Scientist: Our target is a DUF4259 domain-containing protein, and the binder is a nanobody.

Target sequence: MSGLWGHGGAYQEWVEFLRRWAAFEPVDPGALPAVDEGTYDGDTMARLTAHAGRALGTRLQAWADTLVRAMEAATDEFSAGRELTQARTGLQSIRAVARHPGLPERLREQLGELVDRQVPDLQAQLERSLEEAARAEGPDTHWVEQRRRTLRDNALTRVLAQEPAPPAWQPSSGPRADAWAYDPAAAPRRRIVTD

Starting nanobody: QVQLQESGGGLVQPGGSLRLSCAASGFLFSVHNMYWVRQAPEKGLEWVSTIEALGGSTYYKDSVKGRFTVSRDNAKNTLYLQMNSLKPEDAAQYYCATGSGASDRLDYRGQGTQVTVSS

Predicted starting complex, target first:
């Protein structure tokens, strides 16, 4: 009987995993248990959903910030193409968590859609930023044509044609020190301190 | 860079209504929880409402429950606060905010929009 006395364990394991994952600590999503939706009441499932959404938002924001900064710093077609390839690889790790088979189907669908929606939006943002720079500097400069080609040939959207990777051990990624963390118990009742 | 721009404040009589808007840019609006906070003269910042990114759950300070409604439009990167049955104690500068939820600190907020309630 895996239901009643085991269900606090799976929930707790997922919450701790999500906390560590959002903090860019080493994690093993492959070791996570399945969450039996029938075992938990609606409040517990709502809390799991909140933890998952918060952790995913943190990882997605860091992913986007890293790529934007890397593209701003890239000086040639090779380095820009490498950054886009690394961004697609990093997104597959995020997709593996968002679509983890241990999560209830409805939650997997919500998280997967949230992740995948960011891809065409960020691609379009990079393209718009390039075209704005082209208007300021002259539309057919050598670097503009290189970057336009790089964005086309290494498009982030290529990742959406593939199934997410299976969940596997992830080392510390450390590209961001700060986290966009949400504590549902704290936020609704407490005022914002001065910035 | 994160930018938040509030609008929709103004002068209203007790019992009246206002709808505040917050235009967001420079971050992935759709993946972050968003907040309304307010500040009355010579008082600290006070949390008013939260709307979560995933699932759209909403939370309210007890004194505004049933009168205020928070909502978001991710396609427009805009957060809203519908304020009904306004009372003099609701008068404040209203800010939208986002940031880490690990503490009471929100790292980003706009310049605010003033709500004045007078008879």
């Amino acid at each position: 009987m895996s239901g009643l006395w085991g269900h606090g364990g799976a929930y707790q394991e997922w919450v701790e995993f999500l906390r560590r994952w959002a903090a860019f600590e080493p994690v093993d999503p492959g070791a996570l248990p399945a969450v039996d939706e029938g075992t938990y009441d609606g409040d517990t499932m709502a809390r799991l959903t909140a933890h998952a959404g918060r952790a995913l938002g943190t990882r997605l924001q860091a992913w986007a910030d890293t790529l934007v900064r890397a593209m701003e710093a890239a000086t040639d077609e090779f380095s820009a193409g490498r950054e886009l390839t690394q961004a697609r690889t990093g997104l597959q790790s995020i997709r593996a968590v968002a679509r983890h088979p241990g999560l209830p189907e409805r939650l997997r669908e919500q998280l997967g859609e949230l992740v995948d929606r960011q891809v065409p939006d960020l691609q379009a943002q990079l393209e718009r930023s390039l075209e704005e720079a082209a208007r300021a500097e002259g539309p057919d400069t050598h670097w503009v044509e290189q970057r336009r080609r790089t964005l086309r040939d290494n498009a982030l959207t290529r990742v959406l044609a593939q199934e997410p990777a299976p969940p596997a051990w992830q080392p510390s990624s450390g590209p961001r020190a700060d986290a966009w963390a949400y504590d549902p118990a704290a936020a609704p009742r407490r005022r914002i301190v001065t910035d | 860079q994160v930018q938040l721009q509030e609008s929709g404040g103004g002068l209203v009589q007790p019992g009246g209504s206002l709808r505040l808007s917050c235009a967001a840019s420079g971050f992935l609006f759709s993946v972050h929880n968003m907040y309304w906070v307010r500040q009355a003269p010579e008082k600290g910042l006070e949390w008013v409402s939260t709307i979560e990114a995933l699932g759209g759950s909403t939370y309210y300070k007890d004194s505004v429950k049933g009168r205020f409604t928070v909502s978001r439009d991710n396609a427009k990167n805009t957060l809203y606060l519908q304020m009904n049955s306004l009372k003099p104690e609701d008068a404040a500068q209203y800010y939208c905010a986002t940031g880490s939820g690990a503490s009471d600190r929100l790292d980003y907020r706009g310049q605010g929009t003033q709500v004045t309630v007078s008879s």

Where does the nanobody sit?

Colleague: Mainly on a helical surface. All structures and binding effects discussed here are computed predictions, not measurements. Numbering runs sequentially along each chain, without an antibody scheme. In the binder's first loop, CDR1, Leu28, Ser30, Val31 and His32 meet the region around target Leu60, Gln61 and Gln118. Leu54 in CDR2 lies against target Thr49 and Leu111, while CDR3 reaches target Trp180 and Ile192 near the C-terminus.

Scientist: What does V31E do in CDR1?

Colleague: It is expected to reduce affinity sharply. Binder Val31 nestles among target Gly57, Leu60, Leu114 and Gln118, whereas the glutamate candidate cannot be placed reliably on the target. Burying a charge in that largely nonpolar patch is probably costly. Valine stays.

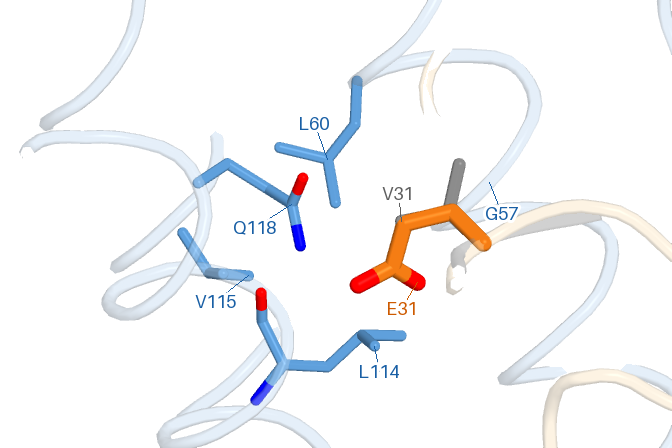
V31E is overlaid on the earlier pose, with the old side chain gray, the new one orange, and target residues including Leu60, Leu114 and Gln118 blue. In every panel, a dashed line is a polar contact in that particular model; the description keeps to bonds found in a majority of the models.

Scientist: How about L54F+S100L+Y108R, spanning CDR2 and CDR3?

Colleague: That candidate ranks worse. Binder Phe54 keeps leucine's contacts with target Thr49 and Gln110 but loses Gly53 and Leu111. Binder Ser100 grazed target Ala179 and Trp180, and binder Tyr108 leaned on that tryptophan; neither replacement finds a lasting partner. The nanobody shifts, and its His32 and Thr98 also leave the tryptophan. No single replacement can be blamed, and the start remains the running best.

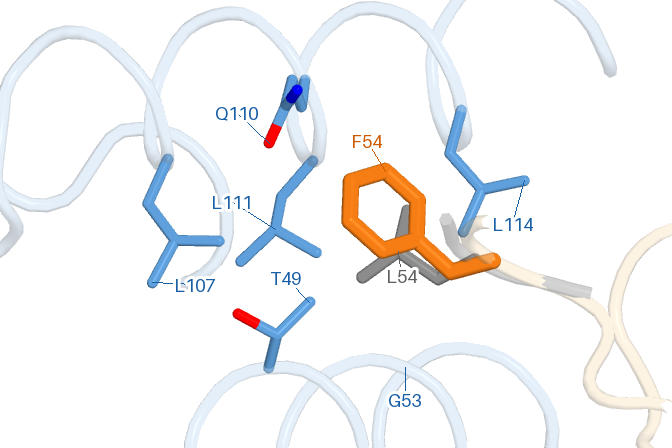
L54F is shown with target Thr49, Gly53, Gln110 and Leu111.

Scientist: And H32F, back in CDR1?

Colleague: Predicted affinity is lower. Binder His32 hydrogen-bonds to target Gln61 and touches Trp180. In a shifted pose, phenylalanine lies against target Gly57, Thr58, Gln61 and Trp180, but its ring cannot make that bond. Broader contact apparently fails to compensate, so histidine is kept.

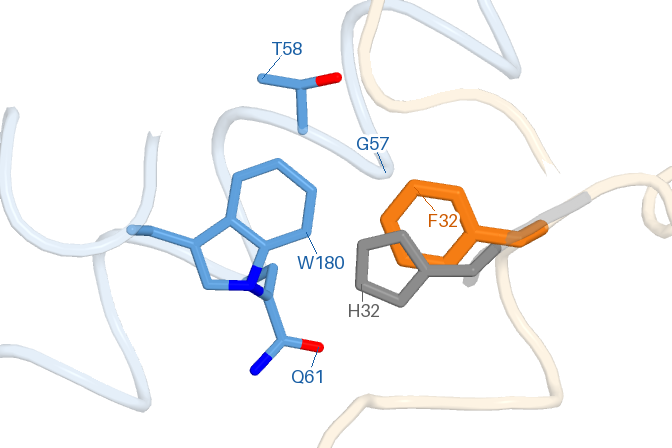
H32F appears beside target Gly57, Thr58, Gln61 and Trp180.

Scientist: What happens with L54I+Y59F+R105E?

Colleague: The calculation favors it, making it the running best. As the pose adjusts, binder Ile54 trades target Gly53 for Leu114 while keeping Thr49, Gln110 and Leu111. Its different branching may suit those leucines. Binder Phe59 in CDR2 brushes target Arg190, where tyrosine had no stable contact, and CDR3 position 105 has no steady partner before or after its charge reversal. All three replacements carry forward, with their individual contributions unresolved.

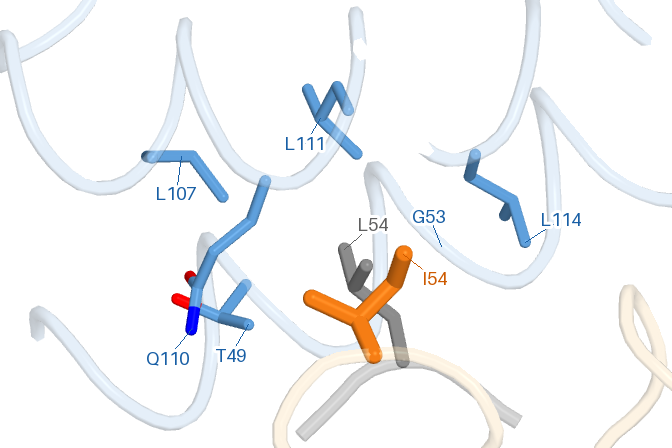
L54I is drawn among target Thr49, Gly53, Gln110, Leu111 and Leu114.

Scientist: On that background, what about S100L alone?

Colleague: It is expected to enhance affinity and joins the running best. Binder Ser100 only skimmed target Ala179 through Tyr182, whereas Leu100 hydrogen-bonds through its backbone to target Thr58. Binder Val2, Phe27 and His32 give up target Trp180. Since the new bond uses the backbone, the benefit may come from reseating the loop against the helix. This replacement also belonged to a disfavored combination, so a group's result need not apply to each member.

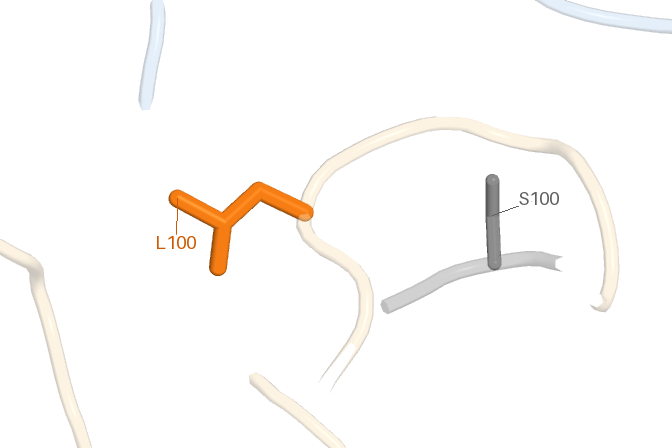
S100L is shown with the old binder laid onto the new pose and no target residue near enough to draw.

Scientist: What if F59Y restores the tyrosine?

Colleague: Predicted affinity is essentially unchanged. Binder Phe59 now rests against target Arg189 and Arg190, while tyrosine, in a shifted pose, holds no lasting contact. Those arginine contacts therefore seem to contribute little. The running best keeps phenylalanine.

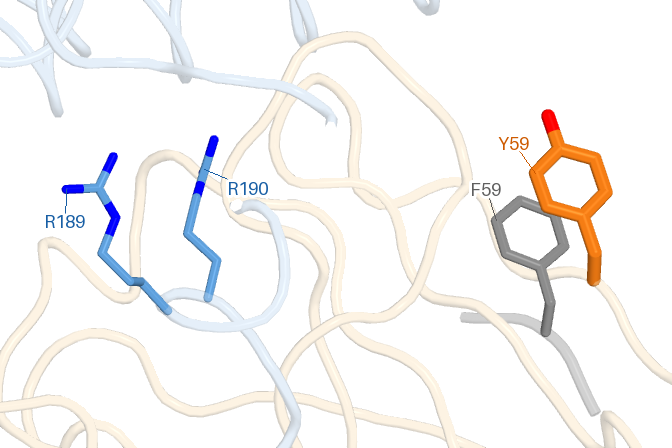
F59Y is pictured with target Arg189 and Arg190.

Scientist: How does A53N fare in CDR2?

Colleague: It is predicted to be advantageous. Binder Ala53 had no consistent partner. With some movement of the nanobody, asparagine settles against target Gly53 and hydrogen-bonds to its backbone. Glycine leaves the helix backbone accessible, which plausibly suits a short polar side chain. Asn53 enters the running best.

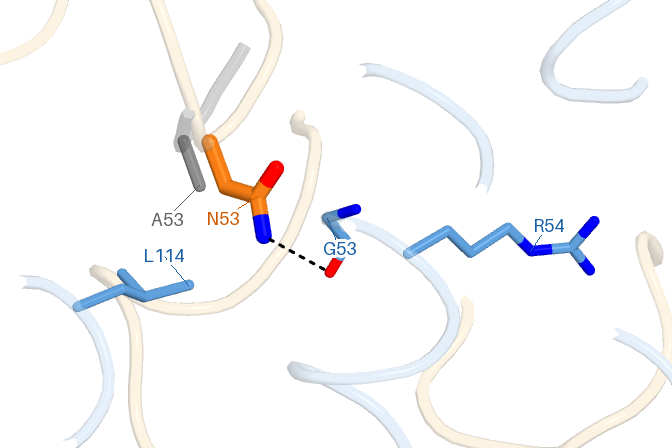
A53N is shown near target Gly53, Arg54 and Leu114.

Scientist: What does L100I do in CDR3?

Colleague: It is predicted to be tolerated, without a clear gain. In the running best, binder Leu100 lies against target Gln61, and isoleucine does likewise despite a change in pose. Either branching pattern seems to serve, and leucine stays.

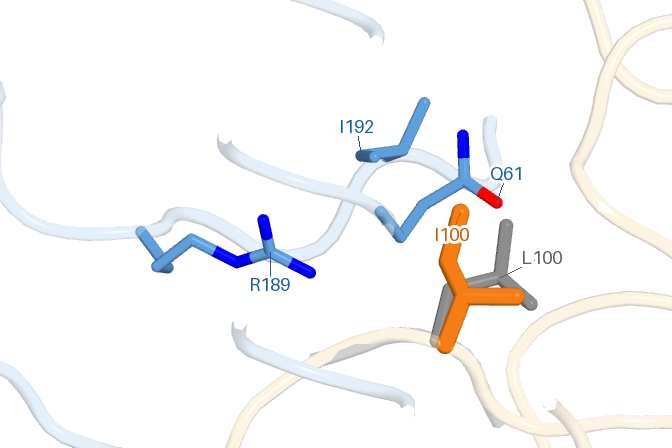
L100I appears with target Gln61, Arg189 and Ile192.

Scientist: And N53F in CDR2?

Colleague: The calculation strongly disfavors it. Binder Phe53 touches target Gly53 and Leu114 but forfeits the hydrogen bond to the glycine backbone. The pose changes, and binder Ile54 loses target Leu114, although the backbone of binder Ala102 gains a bond to target Thr58. The ring probably both removes a polar anchor and displaces its neighbor. Asparagine is retained.

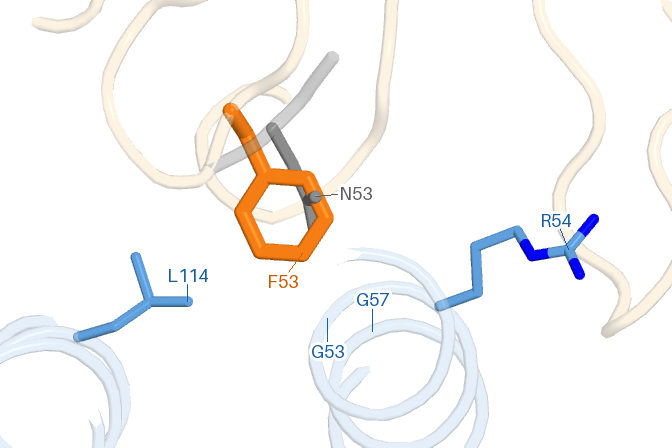
N53F is drawn beside target Gly53, Arg54, Gly57 and Leu114.

Scientist: What about A97F, at the base of CDR3?

Colleague: It ranks worse, so alanine remains. Binder Ala97 had no stable target contact, while phenylalanine reaches target Arg190 and Ile192. The nanobody moves, and its His32 loses target Gly57. Reaching toward the C-terminus may compromise the fit on the helices.

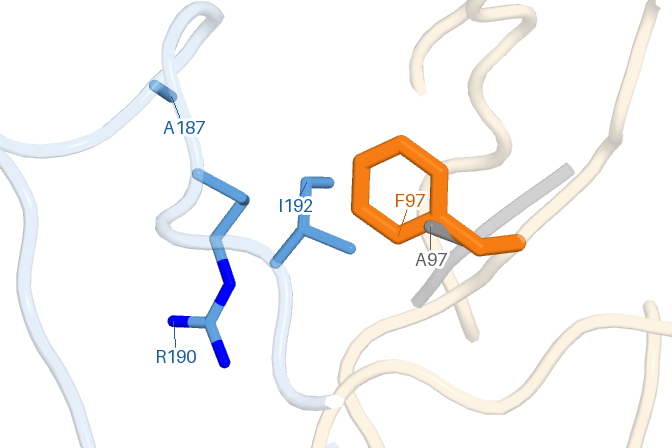
A97F is shown with target Ala187, Arg190 and Ile192.

Scientist: Further along CDR3, how does D104H compare?

Colleague: It ranks about level with the running best. Binder Asp104 just grazes target Arg54, and histidine makes fuller contact with it in an altered pose. That added contact brings no evident predicted benefit, so aspartate stays.

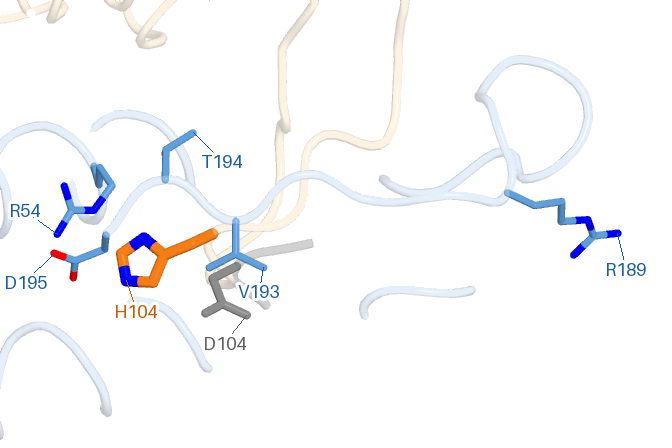
D104H is pictured with target Arg54, Arg189 and Val193 through Asp195.

Scientist: What follows from L28Y in CDR1?

Colleague: It is expected to reduce affinity. Binder Leu28 fits against target Leu60, Gln61 and Ala64. Tyrosine keeps the latter two, preserves the backbone bond to Gln61 and adds a hydrogen bond to target Gln125. However, it loses Leu60, and the accompanying shift separates binder Val31 from target Leu114. Those hydrophobic contacts seem worth more than the new bond. Leucine is kept.

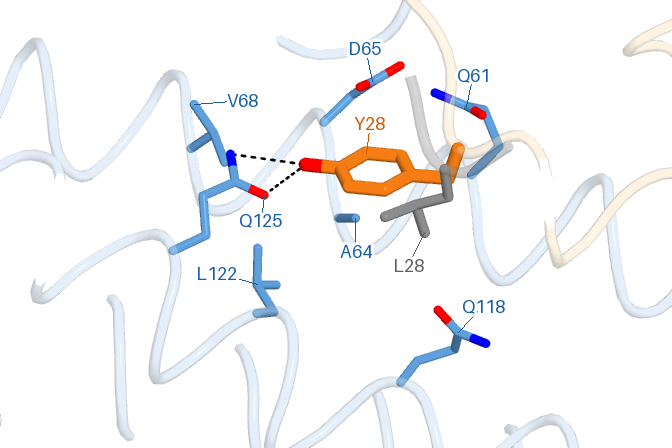
L28Y appears among target Gln61, Ala64, Gln118 and Gln125.

Scientist: And N33Y in the same loop?

Colleague: That replacement is predicted to be damaging and is not carried forward. Binder Asn33 had no regular partner, whereas tyrosine leans on target Arg54. In the new pose, binder Tyr35 hydrogen-bonds to that arginine, and the backbone of binder Ala102 bonds to target Thr58. These added contacts do not explain the poorer result.

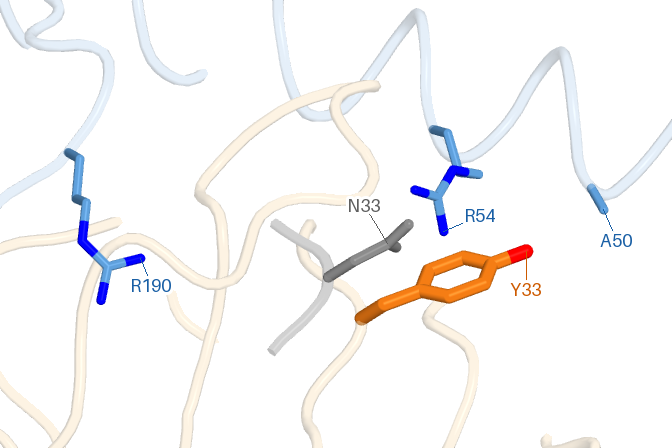
N33Y is drawn with target Ala50, Arg54 and Arg190.

Scientist: Next door, what does H32E do?

Colleague: Predicted affinity is far lower. Binder His32 rests against target Gly57 and Gln61 and hydrogen-bonds to the latter. Glutamate keeps a bond to Gln61 but loses the close packing, and binder Ile54 slips off target Leu114 as the pose changes. Together with the phenylalanine result, this suggests that the position needs both a ring and hydrogen bonding, though the negative charge may also hurt. Histidine stays.

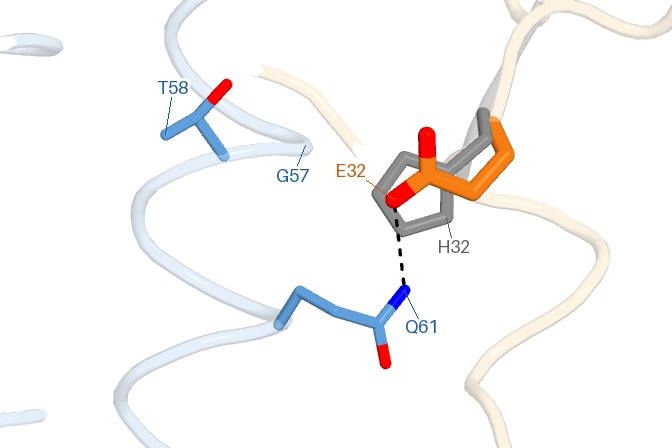
H32E is shown beside target Gly57, Thr58 and Gln61.

Scientist: How does I54L+A102P+D104G come out?

Colleague: It is disfavored by the calculation, leaving the running best unchanged. In a shifted pose, binder Leu54 keeps isoleucine's partners and adds target Gly53. In CDR3, Ala102 touched target Ala22 and Ala23, whereas proline touches Ala22 and Thr58. Binder Gly104, like aspartate, only brushes target Arg54. Proline restricts a backbone and glycine loosens it, so loop shape may be involved, but the replacements' effects cannot be separated.

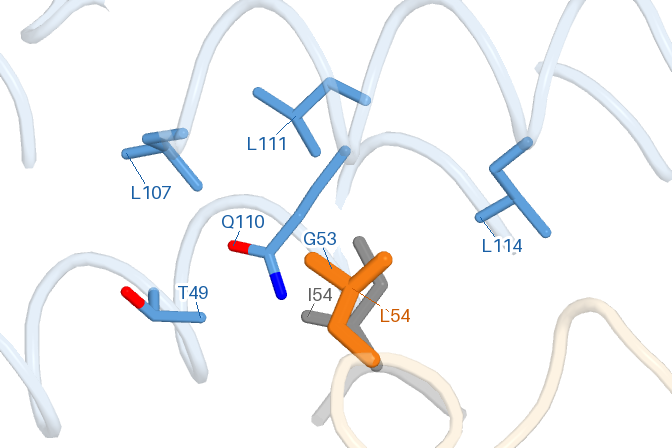
I54L is pictured with target Thr49, Gly53, Gln110, Leu111 and Leu114.

Scientist: Which candidate is best overall?

Colleague: The one carrying A53N+L54I+Y59F+S100L+R105E. It ranks far better than the start, and its interface is predicted with confidence.

Its sequence is: QVQLQESGGGLVQPGGSLRLSCAASGFLFSVHNMYWVRQAPEKGLEWVSTIENIGGSTFYKDSVKGRFTVSRDNAKNTLYLQMNSLKPEDAAQYYCATGLGASDELDYRGQGTQVTVSS

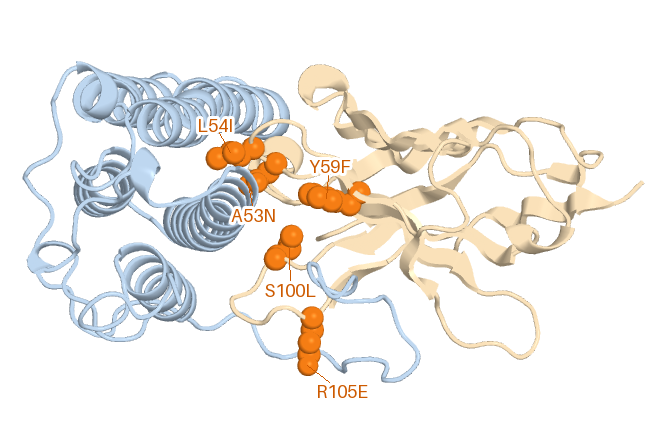
The whole final complex shows the target in pale blue and the binder in pale orange, with side chains that differ from the start as orange spheres.

Scientist: So what does this target want from a binder?

Colleague: The predictions favor a close fit to its helices, combining aliphatic side chains with well-placed hydrogen bonds. In CDR1, that means Leu28 and Val31 covering the patch around target Leu60 and Leu114, and His32 offering a polar ring to target Gly57 and Gln61. Binder Ser30 bonds to target Gln118, though no candidate tests its importance.

In CDR2, they favor a compact polar Asn53 against the backbone of target Gly53. Binder Ile54 covers target Leu111 and Leu114, but its support comes only from combined replacements. In CDR3, leucine or isoleucine at position 100 suits target Gln61. In the best design, the backbone of binder Gly101 bonds to target Thr58, and binder Ala102 meets target Ala22 and Ala23. Binder positions 59 and 104 accept the single replacements tried.

The predictions argue against glutamate at binder positions 31 and 32, and against the bulky aromatic replacements tried at 28, 32, 33, 53 and 97. Extra contacts alone do not ensure higher predicted affinity, especially when they cost the existing fit around target Gly53, Gly57 and Leu114.